Researcher: The target is a DUF3502 domain-containing protein from Clostridia, possibly just one domain of it: MSIGCIPQKDLGFSFDMTPVQTEYAQMQAVEQEYFNPITNGLVEYDEAIDEALKKLDEAGIDCFLEEYQKQFNAFYESKNK

The starting binder is an antibody Fv: VH: QVQLVQSGAEVKKPGSSVKVSCKASGGSLNNFIISWVRQAPGQGLEWMGWIFHLFGRTNYAQKFQGRVIITADESSNTAYMELNSLKSEDTAVYYCAKHADFDITAFFLSLGNPIDIWGQGTMVTVSS VL: DIVLTQTPLSLPVSLGDQASISCRSSQSLLLRRAGTYLHWYLQKPGQSPKLLIYKVSNRDSGVPDRFSGSGSGTDFTLKISRVEAEDLGVYFCSQTLFNYILTFGAGTKLELK

Predicted starting complex, target first:
């Protein structure tokens, strides 16, 4: 599943980060430690990418995306009732 | 269906600034990566920068760094691009454009999904 | 910064011709585990650009199967098997790679002879 499958319906939806604030903070730390060195050319992509992706998964990316989808689905259903 | 509707054409003098608006409908701007792309008459496409309001992030093309400011207002579901210190070379159509489906892994790798929705464009003419 | 070089800049055709447009990147766009973020857009006269093909070879919804994309690494090609009148316009390749930078090729104008 593409991580970018965030539903983009209706102007009224606003994601509440609170339930996944820990996961978000962890993902930002992973970005700084593991992804930024790759994108800034400080380490070789092929050597670093596998660990970076592993760390992102450990930081709770799936949980973050589940919560986003959950909130959007609840919003969509309330609007269509 | 997501739509992007931009503010109307503007005529500006050199040295002034312009602020183009881009109102989204059919989805929350907060959840979109919005790019600004311009096209001088008879010329190609030139990326200026993007905003991803959900994560509070912006990025600007080096050519426009220091002259462009991209913002978003969640309450009005509107993105803005302000270009300062205008020159005649800034005469162009300015587009706002939404990238397809957010992908956080691609985002951390600085990769972008394609642009799937374009605004109608705003002509900005800079002449003395 | 990555430069995308399109050739030709102008491509005169007759309706029914096969057309082929090249996009060459100044550095490889191949990323293990991520794929290749090379996209194609068509801008018809007086209109905003529209997405045709994303990630090298995937047609966007509603794009006819006479359009195909191919390539890898630095060399990419858009082909139109039989040009129709609605295919006329300017074709742009585009990429994103590292540092959140989006670039476009200069465009290829597909026009009637």
């Amino acid at each position: 599943m593409s991580i970018g499958c965030i539903p983009q319906k209706d102007l009224g939806f606003s994601f509440d980060m609170t339930p996944v604030q820990t996961e978000y903070a962890q993902m930002q730390a992973v970005e700084q430690e593991y992804f930024n060195p790759i994108t800034n050319g400080l380490v070789e992509y092929d050597e670093a990418i596998d660990e970076a992706l592993k760390k992102l998964d450990e930081a709770g990316i799936d949980c973050f995306l589940e919560e986003y989808q959950k909130q959007f689905n609840a919003f969509y259903e309330s609007k269509n009732k | 269906q997501v739509q992007l509707v931009q503010s109307g054409a503007e005529v500006k003098k050199p040295g002034s600034s312009v602020k183009v608006s881009c109102k989204a409908s059919g989805g929350s701007l907060n959840n979109f990566i919005i790019s600004w792309v311009r096209q001088a008459p008879g010329q190609g496409l030139e990326w200026m920068g993007w905003i991803f309001h959900l994560f509070g992030r912006t990025n600007y093309a080096q050519k426009f760094q220091g002259r462009v400011i991209i913002t978003a207002d969640e309450s009005s579901n509107t993105a803005y691009m302000e270009l300062n210190s205008l020159k005649s070379e800034d005469t162009a159509v300015y587009y706002c454009a939404k990238h397809a489906d957010f992908d956080i892994t691609a985002f951390f790798l600085s990769l972008g999904n394609p642009i799937d929705i374009w605004g109608q464009g705003t002509m900005v003419t800079v002449s003395s | 910064d990555i430069v995308l070089t399109q050739t030709p800049l102008s491509l005169p055709v007759s309706l029914g011709d096969q057309a082929s447009i090249s996009c060459r990147s100044s550095q490889s766009l191949l990323l293990r585990r991520a794929g290749t973020y090379l996209h194609w857009y068509l801008q018809k006269p007086g209109q905003s650009p529209k997405l045709l093909i994303y990630k090298v070879s995937n047609r966007d919804s509603g794009v006819p199967d006479r359009f195909s994309g191919s390539g890898s690494g630095t060399d990419f090609t858009l082909k139109i098997s039989r040009v129709e009148a609605e295919d006329l316009g300017v074709y742009f390749c585009s990429q994103t790679l590292f540092n959140y930078i989006l670039t476009f090729g200069a465009g290829t104008k597909l026009e009637l002879k």

Numbering runs sequentially along each chain. Binder residues carry VH or VL, and unlabelled ones are the target's. How does the Fv sit?

Modeller: CDR-H3 lies against a largely hydrophobic helical surface that includes Met27, Phe35, Ile49, Leu56 and Ile61. CDR-H2 reaches Phe15, Tyr24 and Phe64, while the light chain covers Ile38, Thr39 and Tyr45. VH Arg57 forms a salt bridge with Glu31, and VL Arg32 pairs with Asp46 and Asp50. All structures and binding effects here are computed, and only experiments could confirm them.

Researcher: The first trial is VH F55K, in CDR-H2. What does it do?

Modeller: VH Phe55 packs against Tyr24 and Phe64. Lysine is predicted to destabilize the complex, and no reliable pose emerges. A flexible, charged side chain probably suits that aromatic patch poorly.

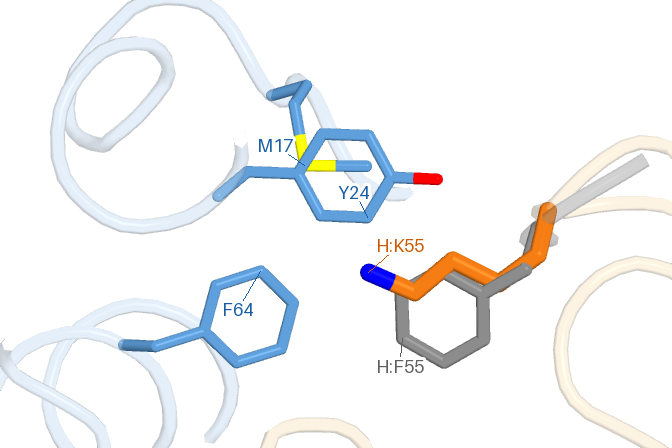
VH F55K near Met17, Tyr24 and Phe64, with the old side chain gray, the new one orange and target residues blue. Here and below, any dashes link polar atoms that lie close in one sampled model; the text goes by what most predictions agree on, which may be fewer bonds.

Researcher: What about VH G27A/D103E/F108Y?

Modeller: VH Gly27 grazes Asp10 and Leu11, VH Asp103 brushes Ser2 through Gly4, and VH Phe108 rests on Met27, Glu31, Phe35 and Leu56. The variant ranks lower, with its placement uncertain. Burying the tyrosine hydroxyl could be costly, but the mutations cannot be judged separately.

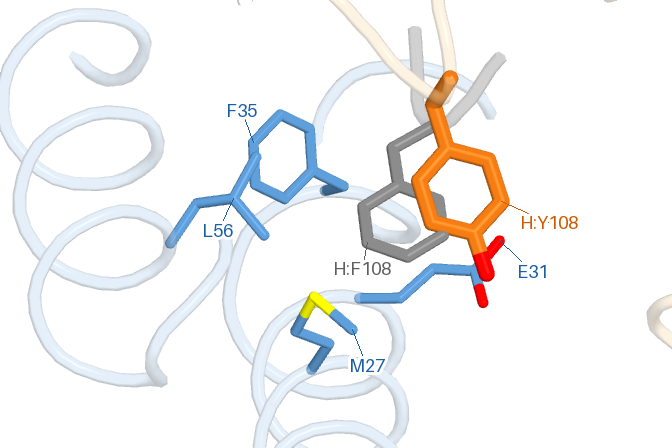
VH F108Y with Met27, Glu31, Phe35 and Leu56.

Researcher: And VH F32L/L54V with VL F98I?

Modeller: VH Phe32 contacts Gln8, VH Leu54 contacts Phe15, and VL Phe98 covers Ile38, Thr39 and Tyr45. This combination also ranks lower and lacks a dependable pose. Each replacement is smaller, so lost packing is plausible, though the responsible site is unknown.

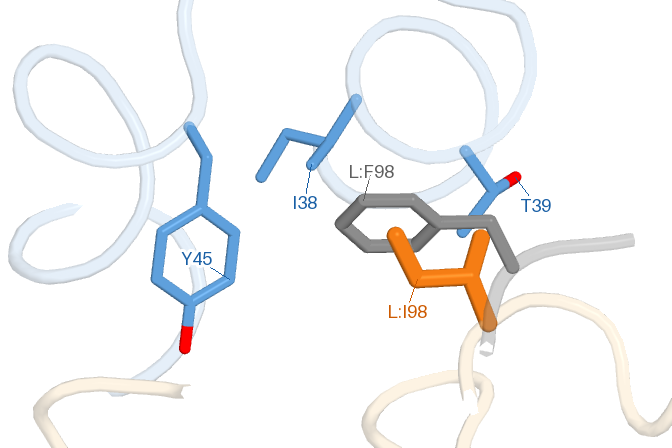
VL F98I with Ile38, Thr39 and Tyr45.

Researcher: How does VL R33W, in CDR-L1, fare?

Modeller: VL Arg33 lies along Ile49 and Leu53 and forms a salt bridge with Asp50. Tryptophan is predicted to destabilize the complex, leaving the pose unclear. It gives up the charge pair, and its broad double ring may fit awkwardly.

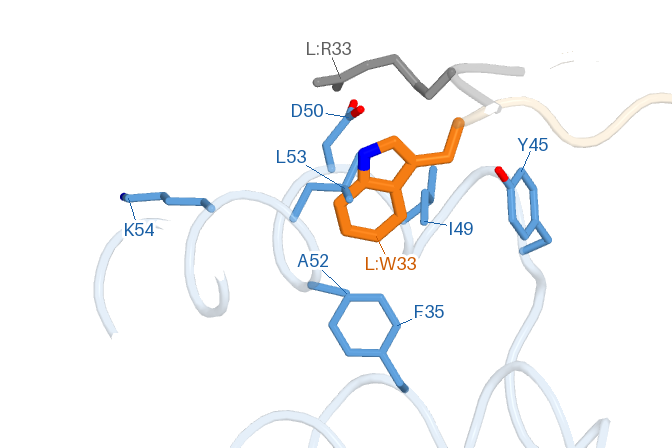
VL R33W among residues including Ile49, Asp50 and Leu53.

Researcher: Take VH A100F/S110G with VL R33Y.

Modeller: In CDR-H3, VH Ala100 has no consistent target contact and VH Ser110 only skims Thr39. VL Arg33 has the contacts just described. Together the mutations are predicted to stabilize the complex, and this becomes the baseline. VL Tyr33 packs against Met1, Ile3, Ile49, Asp50 and Leu53, hydrogen bonds to Asp50, and makes a backbone-to-backbone hydrogen bond with Ile3. VH Phe100 grazes Lys9, and VH Gly110 still skims Thr39. Tyrosine seems suited to a site that is both greasy and acidic, but this trial cannot divide the credit.

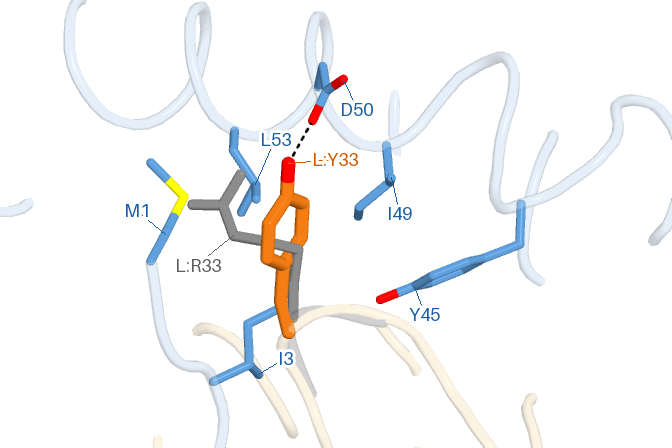
VL R33Y with neighbours including Ile3, Ile49, Asp50 and Leu53.

Researcher: What does VH T105P do in CDR-H3?

Modeller: VH Thr105 sits against Ile3 and Leu56. With proline the design ranks higher, so the mutation joins the baseline. The ring keeps both contacts and adds Ile61. Elsewhere, VH Ser28 gains Ser14, while VL Asn99 loses its hydrogen bond to the Thr39 backbone. Proline probably suits these nonpolar neighbours and may steady the loop.

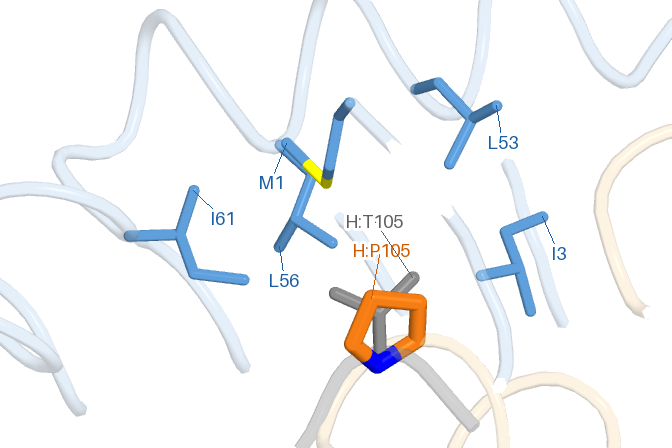
VH T105P with neighbours including Ile3, Leu56 and Ile61.

Researcher: And VL L31P, in CDR-L1?

Modeller: VL Leu31 leans on Tyr45. Proline here is predicted to destabilize the complex severely, and no trustworthy pose results. Besides shortening the side chain, it may distort the backbone that positions VL Arg32 and VL Tyr33.

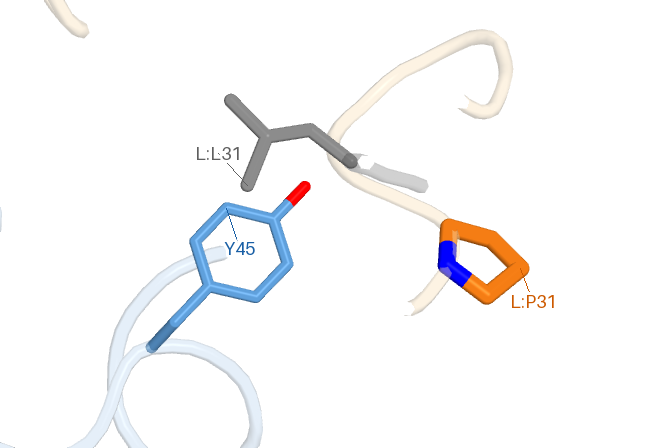
VL L31P beside Tyr45.

Researcher: What happens with VL Y33R alone?

Modeller: In the baseline, VL Tyr33 packs against Ile3, Ile49, Asp50 and Leu53 and hydrogen bonds to Asp50. The reversion ranks lower. Arginine restores the Asp50 salt bridge but loses the packing. VL Phe98 also lets go of Thr39 and Tyr45, although VH Pro105 picks up Met1. This isolates a benefit of tyrosine, whose ring and hydroxyl apparently outweigh the charge pair.

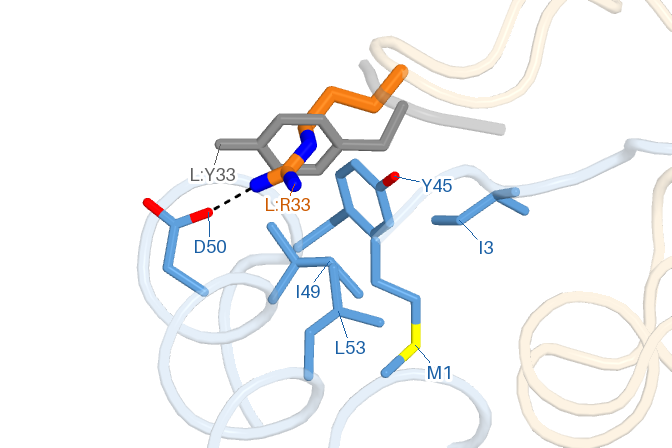
VL Y33R with neighbours including Ile3, Ile49, Asp50 and Leu53.

Researcher: How about VH A106W, in CDR-H3?

Modeller: VH Ala106 makes only glancing contact with Ile3. Tryptophan ranks far lower, with no convincing pose. There is probably too little room for it, so sparse contact need not signal a cavity to fill.

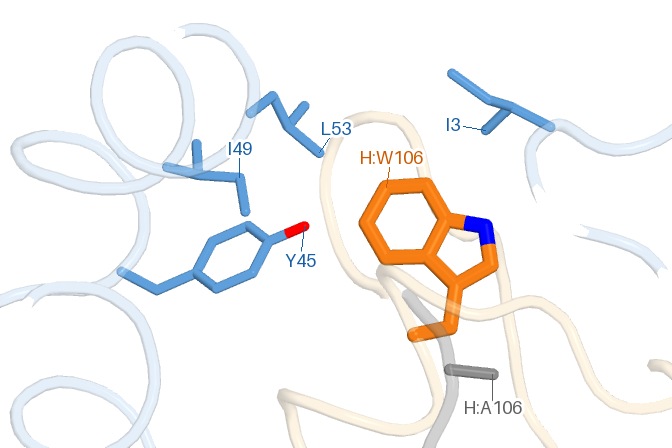
VH A106W with Ile3, Tyr45, Ile49 and Leu53.

Researcher: And VH I104P, in the same loop?

Modeller: VH Ile104 nestles against Met27, Ile61 and Phe64. The mutation is predicted to destabilize the complex. The pose shifts, and the proline meets Phe64 and Leu65 instead. VH Pro105 gains Leu65 and VH Phe108 gains Tyr24, but VH Ser28 leaves Ser14, VH Leu54 leaves Met17, and VH Asn31 loses its hydrogen bond to the Phe15 backbone. Isoleucine's reach likely helps hold the heavy chain in register.

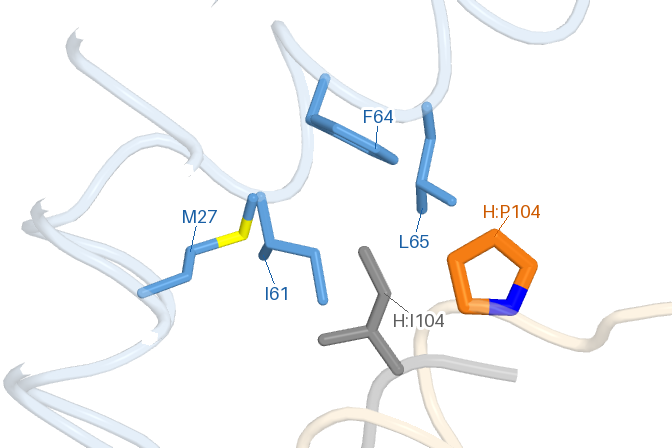
VH I104P with Met27, Ile61, Phe64 and Leu65.

Researcher: What comes of VH F55P/I104Y/F108L?

Modeller: Here VH Phe55 touches Tyr24, VH Ile104 touches Met27, Ile61 and Phe64, and VH Phe108 touches Met27, Glu31, Phe35 and Leu56. The variant ranks far lower and cannot be placed reliably. Reshaping these side chains together probably spoils the hydrophobic fit, though none can be singled out.

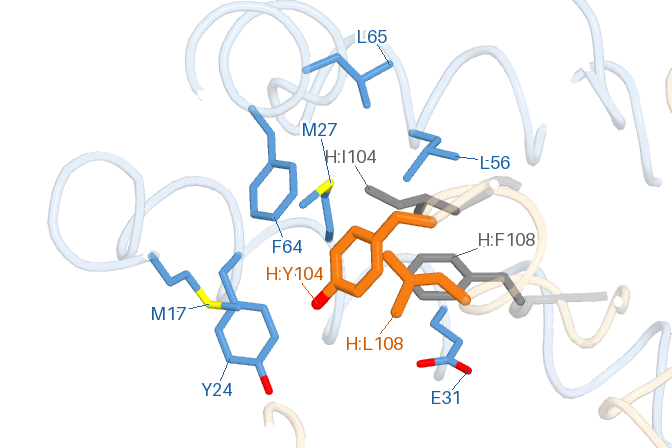
VH I104Y/F108L with neighbours including Met27, Glu31, Leu56 and Phe64.

Researcher: What about VH L109I, also in CDR-H3?

Modeller: VH Leu109 fits among Ile3, Phe35, Tyr45 and Ile49. Its isomer is predicted to destabilize the complex greatly. Isoleucine keeps only Phe35. VH Ile104 trades Met27 for Leu65, and VH Pro105 loses Leu56. Branching nearer the backbone seems to unsettle the loop, even at equal size and similar hydrophobicity.

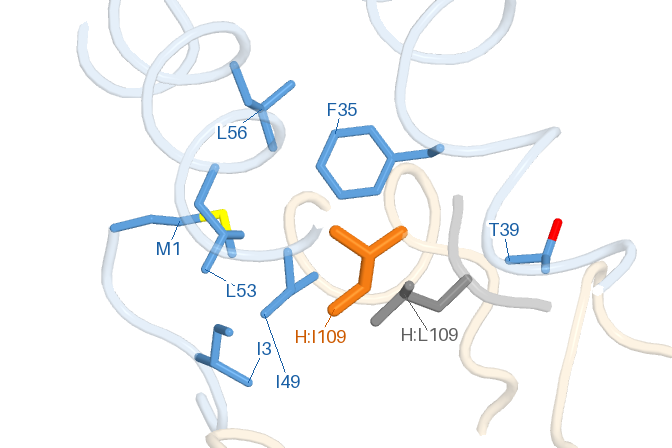
VH L109I with neighbours including Ile3, Phe35 and Ile49.

Researcher: How does VH F100L compare?

Modeller: In the current baseline, VH Phe100 packs against Pro7 and Lys9. Leucine ranks much lower and merely brushes Lys9. The larger, flat ring may be needed to reach this stretch or to support CDR-H3, since the lost contacts alone seem modest for such a drop.

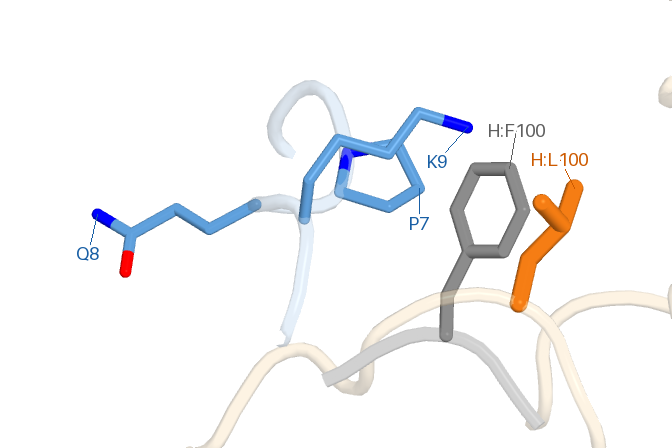
VH F100L with Pro7, Gln8 and Lys9.

Researcher: And VL Y33G?

Modeller: VL Tyr33 still contacts Ile3, Ile49, Asp50 and Leu53. Glycine is predicted to destabilize the complex sharply, and the pose becomes uncertain. It removes both ring and hydroxyl, and may loosen CDR-L1 as well.

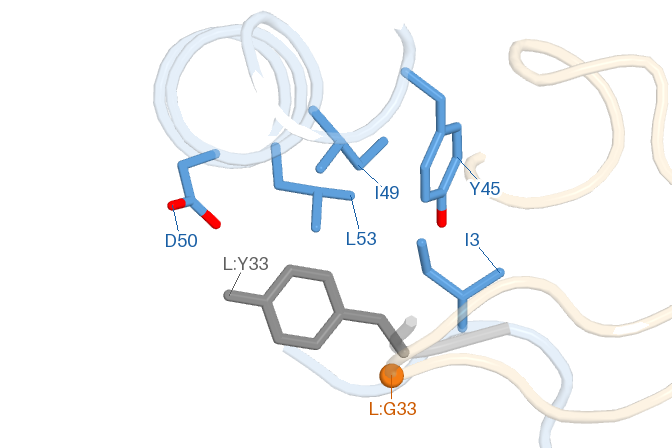
VL Y33G with neighbours including Ile49, Asp50 and Leu53.

Researcher: Consider VH L111G with VL Y33R/F98V.

Modeller: VH Leu111 has no persistent target contact, VL Tyr33 sits as before, and VL Phe98 covers Ile38, Thr39 and Tyr45. The design ranks far lower, without a credible pose. The arginine is unfavorable even alone. The other mutations might cost packing or loop support, but their shares are unknown.

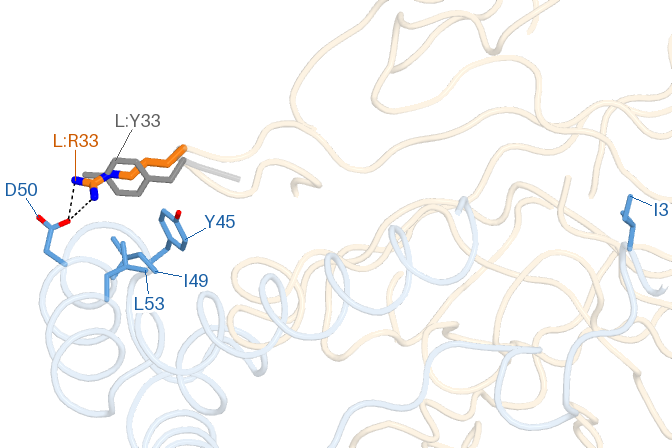
VL Y33R with neighbours including Tyr45, Ile49, Asp50 and Leu53.

Researcher: What does VH G27V do in CDR-H1?

Modeller: VH Gly27 now lightly touches Gly12 and Phe13. Valine is predicted to stabilize the complex and enters the baseline. It only grazes Gly12, while VH Ile104 gains Leu56. The local contacts do not explain the gain, though valine might restrain the loop.

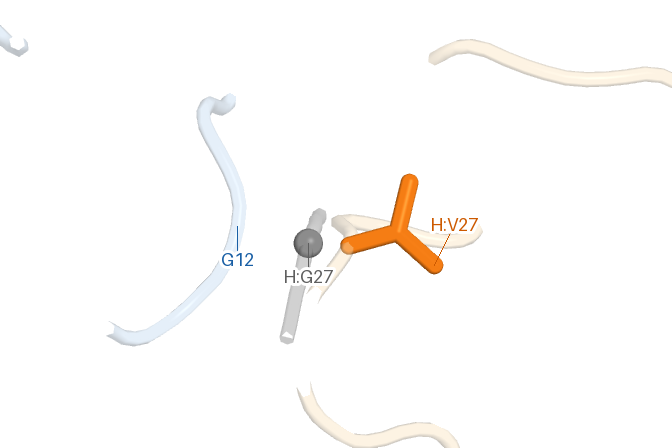
VH G27V beside Gly12.

Researcher: And VH F55G?

Modeller: VH Phe55 packs against Met17, Tyr24 and Phe64, and its backbone hydrogen bonds to Tyr24. Glycine ranks far lower. It scarcely reaches Tyr24, and the pose moves. VH Phe100 gains Pro7, VH Pro105 gains Ile3, and VH Asp101 hydrogen bonds to Tyr68. However, VH Leu54 leaves Phe15, and hydrogen bonds are lost from VH Asn31 to the Phe13 backbone and from VH Glu74 to Ser14. The ring probably anchors this side of the interface, consistent with the lysine result.

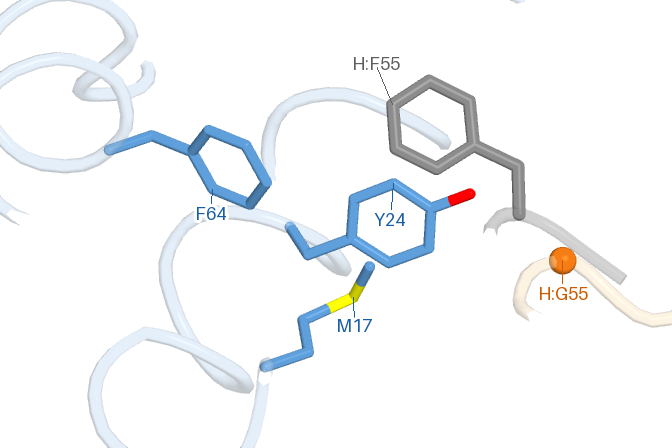
VH F55G with Met17, Tyr24 and Phe64.

Researcher: Which design is best overall?

Modeller: The one carrying VH G27V/A100F/T105P/S110G and VL R33Y. It ranks far higher than the start, with moderate confidence in its predicted interface.

Its sequence is: VH: QVQLVQSGAEVKKPGSSVKVSCKASGVSLNNFIISWVRQAPGQGLEWMGWIFHLFGRTNYAQKFQGRVIITADESSNTAYMELNSLKSEDTAVYYCAKHFDFDIPAFFLGLGNPIDIWGQGTMVTVSS VL: DIVLTQTPLSLPVSLGDQASISCRSSQSLLLRYAGTYLHWYLQKPGQSPKLLIYKVSNRDSGVPDRFSGSGSGTDFTLKISRVEAEDLGVYFCSQTLFNYILTFGAGTKLELK

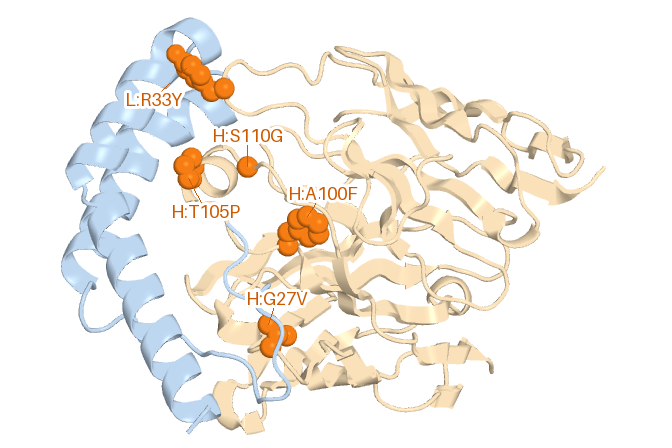
The final complex, with the target pale blue, the binder pale orange and side chains that differ from the start as orange spheres.

Researcher: What does this target want from a binder?

Modeller: The predictions favor a closely fitted hydrophobic CDR-H3, with VH Ile104 and VH Pro105 against Leu56 and Ile61, VH Phe108 across Met27 and Phe35, and VH Leu109 against Phe35, Tyr45 and Ile49. They favor aromatic rings at VH Phe55, facing Tyr24 and Phe64, and at VH Phe100. VL Tyr33 supplies both packing on Ile49 and Leu53 and a hydrogen bond to Asp50. VL Leu31 and VL Phe98 cover Tyr45, and valine is preferred to glycine at VH position 27.

The salt bridges from VH Arg57 to Glu31 and from VL Arg32 to Asp46 and Asp50 persist, though no trial tests them. VH Phe108 and VL Phe98 change only alongside other mutations, so their individual roles are less certain.

The predictions argue against shrinking the aromatic anchors or giving them a charge, against tryptophan at VH position 106 or VL position 33, and against proline at VH position 104 or VL position 31. Even isoleucine in place of VH Leu109 is disfavored, so each side chain should match the local shape as well as the chemistry.